Side-chain replacements in a minibinder against a fungal NAD(P)-binding protein

The surface that the binder covered was a largely hydrophobic strand of the target, flanked by helices and edged with charged residues. The target was an NAD(P)-binding protein from Trichosporonaceae, possibly a single domain of it. All structures and binding outcomes here were predicted, and none was measured.

Target sequence: MRAHAVFIGLKHGLKAFLDSPSKGKGCSVIIISSVAGLQGVPLISPYTASKFAVRGLAAIASQEYGKFGIRVNAICPGFIETPFSMQHPELLDAMKEKASLQRLGSPKHIANAALFLASDAGDFCTGTTLKVDGGISNWY

Starting binder, 83 residues: DDDDDDDDDVELASEFLHGFSHDDPFASYDLRVDALEDDDGNKTFVAQFQVPVDGKPRNVMLIADYEDIFLLLQILLSILRRR

In silico complex, binder last:
Amino acid sequence: MRAHAVFIGLKHGLKAFLDSPSKGKGCSVIIISSVAGLQGVPLISPYTASKFAVRGLAAIASQEYGKFGIRVNAICPGFIETPFSMQHPELLDAMKEKASLQRLGSPKHIANAALFLASDAGDFCTGTTLKVDGGISNWY
Amino acid sequence: DDDDDDDDDVELASEFLHGFSHDDPFASYDLRVDALEDDDGNKTFVAQFQVPVDGKPRNVMLIADYEDIFLLLQILLSILRRR
């Protein structure tokens, strides 16, 4: 269900890129997934299912729009410090313990990953998933 | 009382969706944020902006569903406030 809204947003944004003066050249699309989209949960939730599906949308869109010079990738964040999460320190220790690095990520960690994917250093990355989770999902 | 985080979150999202006053701190990034909805009421946010990367302007789009809107906004601030 939520993946359908992401599909609509993706098509909307890709149209805007193709209608721009560059006709899509050099454009980079980053879909925010989650580590929940990398490791299945025995009890399926709409959140987990949608995060798996949006990775699939990244792969498909990368194939369809690559010819225009548009790259499409997904990022899978782990647990991230936000102003909201920092107001509830009693929950933070449990979250930190799940990460191999024993700490939460920050929005800056995800921003750095997004800028890498958008940069020349990421120029051959499309259709891929980049895990930025401090080691929560050890398989990927 | 009105101590909940929902009012702050709504105000921040509104600023990105409707624009800032005449002192838009993101004007140089050509930032556009759209909220889109499917027929079932599921929402997504699409942020499109131009940011200097490797000394070049780069057109970037970030997409997240509604449950991650505040993470998206924090990521966006981290990108756009970068020196």

The binder's third strand paired through its backbone with the target's S28, I30 and I32. Its first two strands lay across the target's N-terminal helix, a loop reached target D120, and its last helix rested on the target's P107 to L115. Each mutant was compared with the parent, meaning the best design so far, and every replacement was in the binder.

The first mutant carried D38Y, V60L and D65Q, and its predicted binding was about the same as the parent's. Q65 gave up a salt bridge with target K51 but hydrogen bonded to both K51 and S50, which may have compensated. The larger Y38 and L60 reached the target's I8 and A118, respectively, with no net gain. The starting design remained the parent.

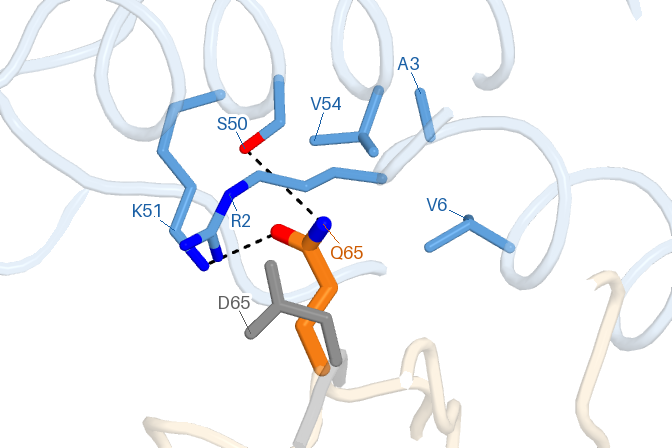
D65Q near target V6, S50 and K51, with the old side chain in gray, the new one in orange and target residues in blue. Only one of the repeated predictions is pictured each time, with dashes for its possible hydrogen bonds; the description keeps to bonds found in a majority of the models.

Together, D38E, N59M and Q74M were predicted to weaken binding. Both methionines kept the contacts of the residues they replaced, while E38 moved from target H4 toward R2. Further along that first strand, binder D34 lost its hydrogen bond to target H12, and binder L36 left the target's G9 and H12. The cost may have come from a loosened strand.

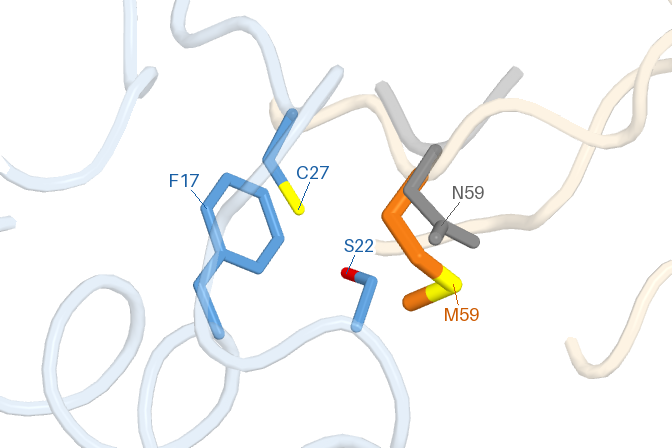
N59M beside target F17, S22 and C27.

The mutant with T44V, N59M, M61S and I63F was a poorer predicted binder. V44 and M59 kept their partners. Binder M61 had lain against the target's G13, L14, F17 and V29, and of these serine touched only F17. F63 spread onto target G9, V29 and I31, but binder V46 lost G9 and the bond to target H12 broke. The ring may have crowded the neighbouring helix.

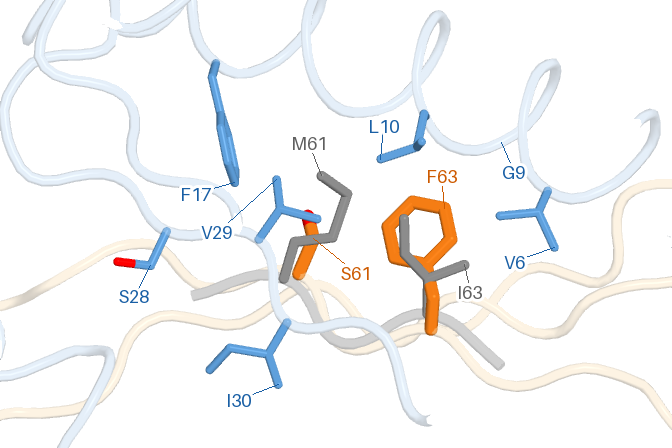
I63F and M61S among target G9, L10, F17 and V29.

With D40N, M61Q and I75V, the modelled interface held roughly steady. Glutamine, similar in length to methionine, retained most of the packing at position 61 and hydrogen bonded to the backbone of target G13. V75 reached the target's P107, I110 and A111 just as isoleucine had, so a smaller branched side chain seemed sufficient. Position 40 only grazed the target. The parent was retained.

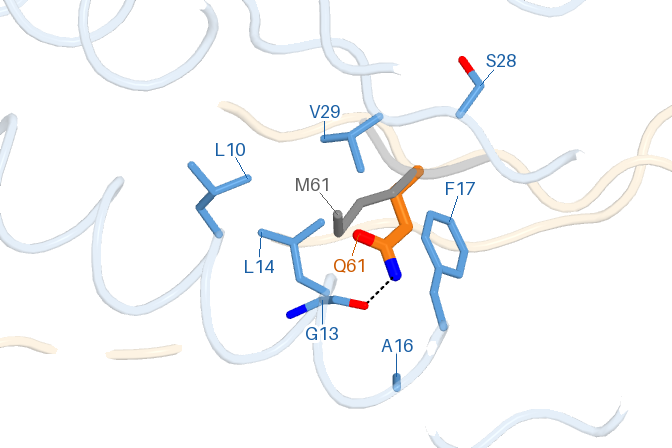
M61Q near target G13, L14, F17 and V29.

R58K, N59P and I69A also left predicted binding about level. K58 preserved the positive charge and the salt bridge to target D120. Proline has no backbone NH to donate, yet P59 still paired with target S28, presumably through its carbonyl, although it lost touch with target F17. Position 69 had no consistent contact before or after.

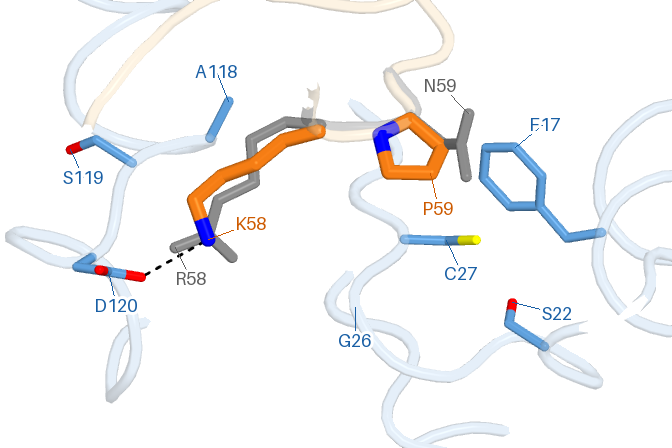
N59P and R58K near target F17, C27, S119 and D120.

When N42D, R58G, N59D and L72E were combined, the modelled interface deteriorated. D42 gained a hydrogen bond to the backbone of target M1, and D59 kept the old contacts. Glycine, however, removed the salt bridge from position 58 to target D120, and the bond to target H12 disappeared too. E72 placed a charge where leucine had brushed the target's hydrophobic I32. Any of these last changes could have mattered.

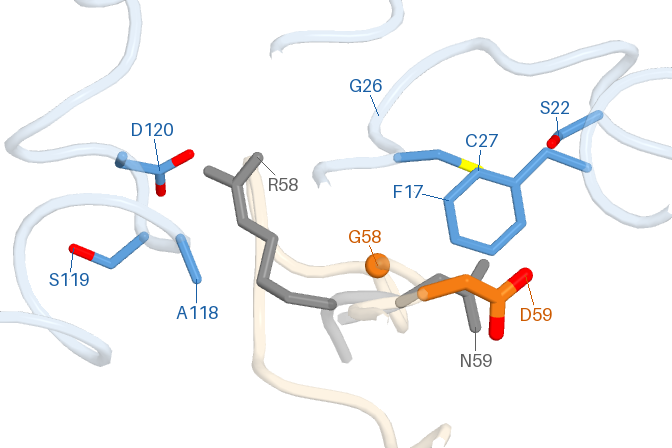
N59D and R58G near target F17, G26, C27 and D120.

The set Q48E, V53F, E67Y and I75F was predicted to bind more weakly. E48 lost a hydrogen bond to the backbone of target G13, and Y67 traded a salt bridge with target R2 for contact with target F84. F53 spread over more surface, but F75 slid from the target's P107 and I110 toward A114 and L115, suggesting a poor fit for the ring. The binder's first strand also let go of target H12.

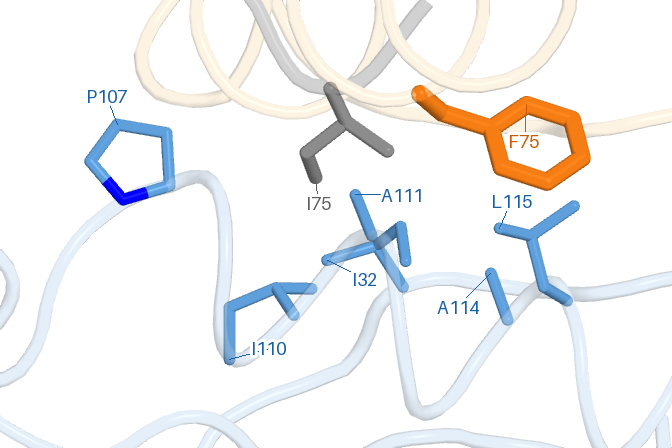
I75F among target P107, I110, A111, A114 and L115.

Q48E and E67Y appeared again with V60L and R82K, and predicted binding hardly differed from the parent's. Here Y67 hydrogen bonded to target R2 and stayed against Y47, while E48 settled on target F17. K82 lost arginine's hold on the target's N112 and L115, and L60 met target A118. The comparison cast suspicion on the previous mutant's phenylalanines, without separating them.

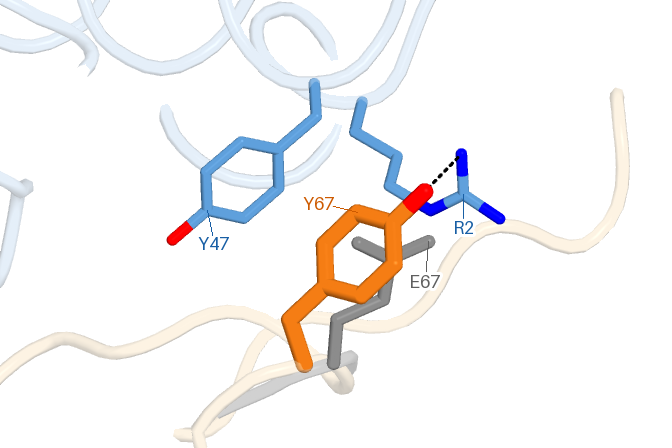
E67Y beside target R2 and Y47.

D40I, E67W, Q74I and S78A gave a poorer predicted binder. W67 lay against target R2 but lost both the salt bridge and the contact with target Y47. I74 added packing on the target's T82 and P83, while positions 40 and 78 stayed marginal. The extra hydrophobic contact apparently did not make up for the lost polar pairing.

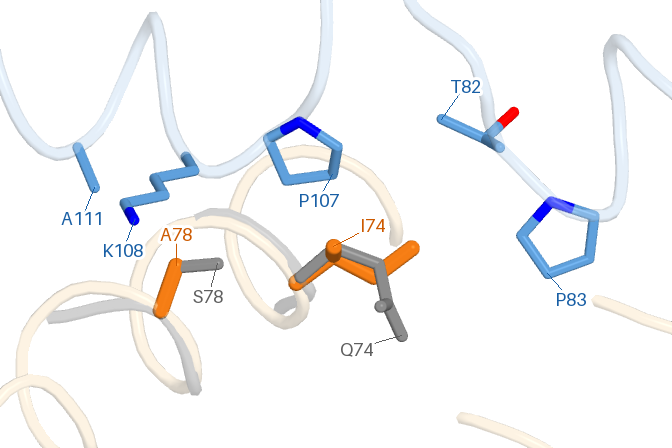
Q74I and S78A near target T82, P83, P107 and K108.

The combination N42D, Q48R, V51A and M61A was predicted to strengthen binding. D42 hydrogen bonded to the backbone of the target's M1 and R2, a sensible place for a carboxylate. R48 exchanged the bond to target G13 for packing on A16, and A51 remained peripheral. A61 kept the strand pairing and touched target F17 and V29 despite its small size. Binder V46 now reached target H12, perhaps because the sheet could settle closer. No replacement could be credited alone, and N42D had already appeared in a mutant with weaker predicted binding. All four were carried forward in the new parent.

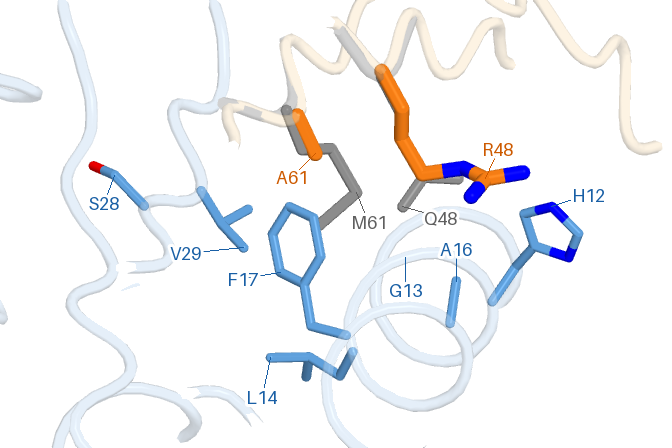
M61A and Q48R near target G13, A16, F17 and V29.

Against this parent, D34F, R48V, E67D and Q74Y made the modelled interface deteriorate. F34 could not hydrogen bond to target H12 and found no lasting contact in exchange. V48 moved from target A16 to F17, and the shorter D67 kept its salt bridge to target R2 but not its packing. Y74 still touched only target P107. Losing the polar anchor at position 34 was a plausible cause.

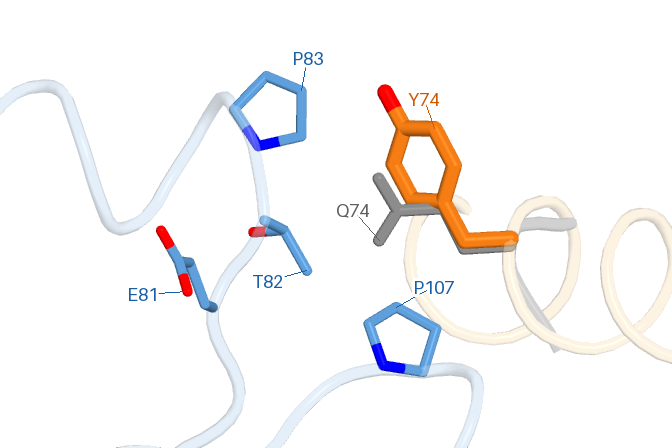
Q74Y near target E81, T82, P83 and P107.

The mutant bearing V60N, A61K and E67K was a far poorer predicted binder. It could not be placed on the target with confidence, so there were no new contacts to read. Chemically, K61 would bring a charge to the hydrophobic patch at target F17 and V29, and N60 would add a polar group next door. K67 would face target R2 with a like charge.

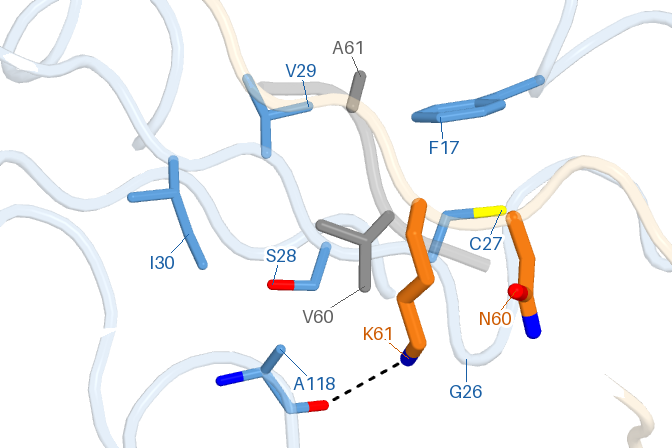
A61K and V60N near target F17, S28, V29 and I30.

D34V, K56M, D68N and I79L were predicted to weaken binding. V34 still touched target H12 but could not hydrogen bond to it. M56 and N68 gave up salt bridges to the target's D120 and K51, respectively, and L79 kept target L115 but lost A111. New polar contacts arose elsewhere, including one from binder R58 to target D123, but seemingly did not repay those losses.

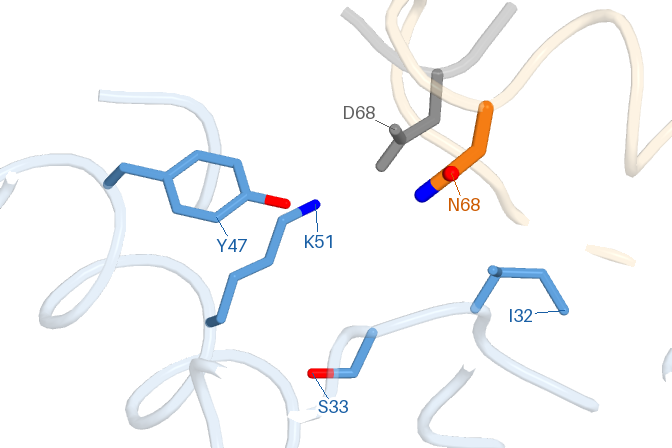
D68N near target I32, S33, Y47 and K51.

With D38S, R48N, A61Q and I75Y, the modelled interface deteriorated sharply. The binder shifted on the target, and its first strand lost target H12. S38 left the target's H4 and A5, N48 left A16, and Y75 moved from I110 and A111 out toward P107 and K108. Glutamine at position 61 had been tolerated earlier, so the bulky tyrosine or the shortened side chains at 38 and 48 were likelier causes.

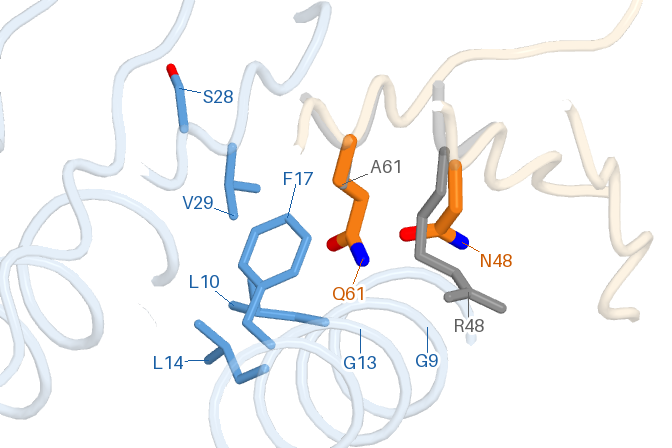
A61Q and R48N near target G13, L14, F17 and V29.

D42F, D54F, R58Y and I79G were predicted to weaken binding greatly. F42 and Y58 still lay against the target, but the hydrogen bonds to its M1 and R2 and position 58's salt bridge to its D120 were gone. F54 removed a like-charge pairing with target D120, along with a hydrogen bond to that residue's backbone. G79 gave up the packing on target A111 and L115, and glycine also tends to destabilize helices.

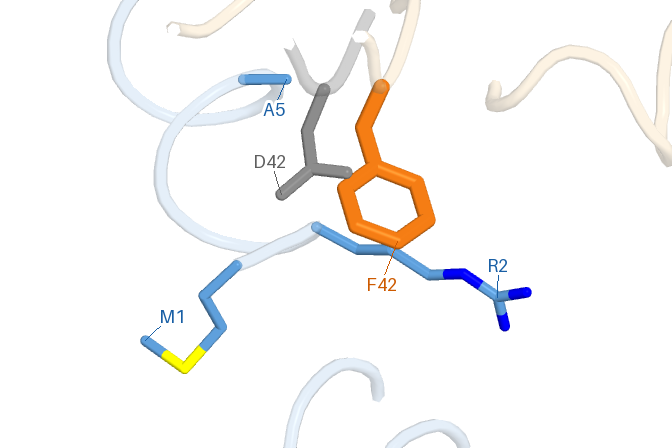
D42F beside target M1, R2 and A5.

The mutant containing K43Q, L62N and I75M was a much poorer predicted binder. Binder L62 had rested on target I30, which the polar asparagine scarcely reached. M75 extended to the target's I32 and A114, but binder I79 lost target A111, as though the helix had been nudged. Position 43 was marginal throughout, so disturbed hydrophobic packing was the likeliest explanation.

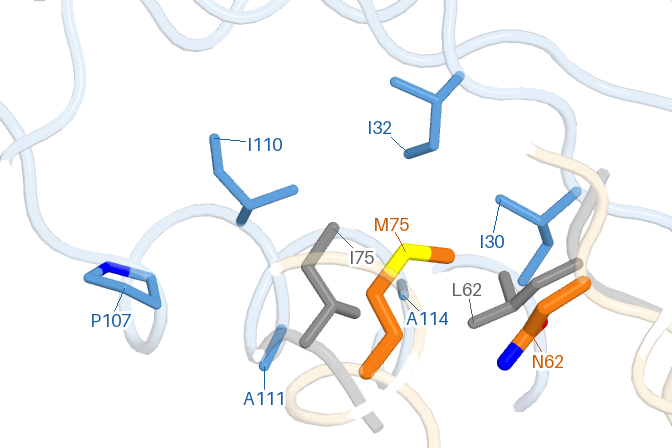
I75M and L62N near target I30, I32, I110 and A114.

With Y66Q, S78E and R82M, the modelled interface improved. In the parent, S78 and R82 had only skimmed the target. E78 now packed on the target's P107 and K108, and M82 on K108 and L115. Exchanging an arginine for methionine and adding a glutamate probably suited the positive K108, although no salt bridge was seen. Q66 made little contact, but its neighbour E67 regained target Y47. The three were kept together, their separate effects unknown.

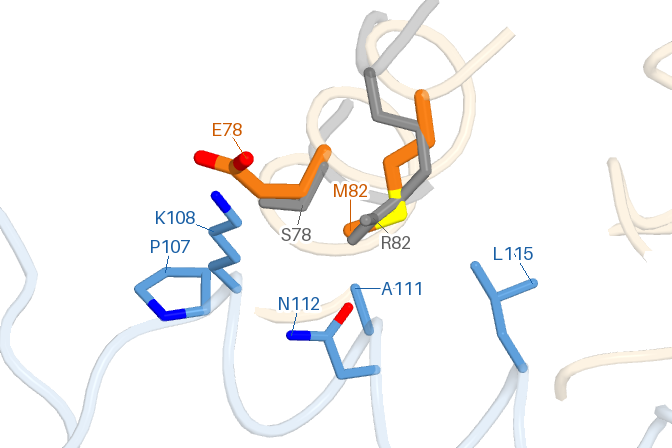
R82M and S78E near target P107, K108, N112 and L115.

That mutant was the best design overall, a better predicted binder than the start, with a confidently modelled interface. It carried N42D, Q48R, V51A, M61A, Y66Q, S78E and R82M.

Final binder: DDDDDDDDDVELASEFLHGFSHDDPFASYDLRVDALEDDDGDKTFVARFQAPVDGKPRNVALIADQEDIFLLLQILLEILRMR

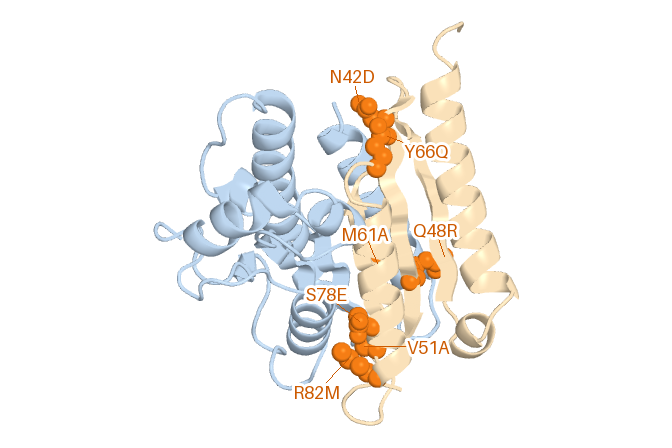
The final complex, with the target in pale blue, the binder in pale orange and side chains that differ from the start as orange spheres.

Because replacements always came in groups, the lessons for individual positions were inferences. At the centre, the predictions favored a binder strand paired with target S28, I30 and I32, with hydrophobic L62 and I63 and an uncharged residue at 61, where alanine sufficed. On the binder's helix they favored branched aliphatic side chains at 75 and 79 against target I110, A111 and L115, with E78 and M82 beside target K108.

Around the rim, the predictions favored polar partners: binder D34 for target H12, D42 for the target's N-terminal backbone, E67 for target R2, D68 for target K51, and positive side chains at 56 and 58 for target D120. Every mutant seen to lose the hydrogen bond to target H12 was a poorer predicted binder. The changes to avoid were larger side chains at 75, glycine at 79, polar residues at 60 or 62, lysine at 61 or 67, and trading the polar anchors at 34, 42, 56 or 58 for hydrophobic bulk.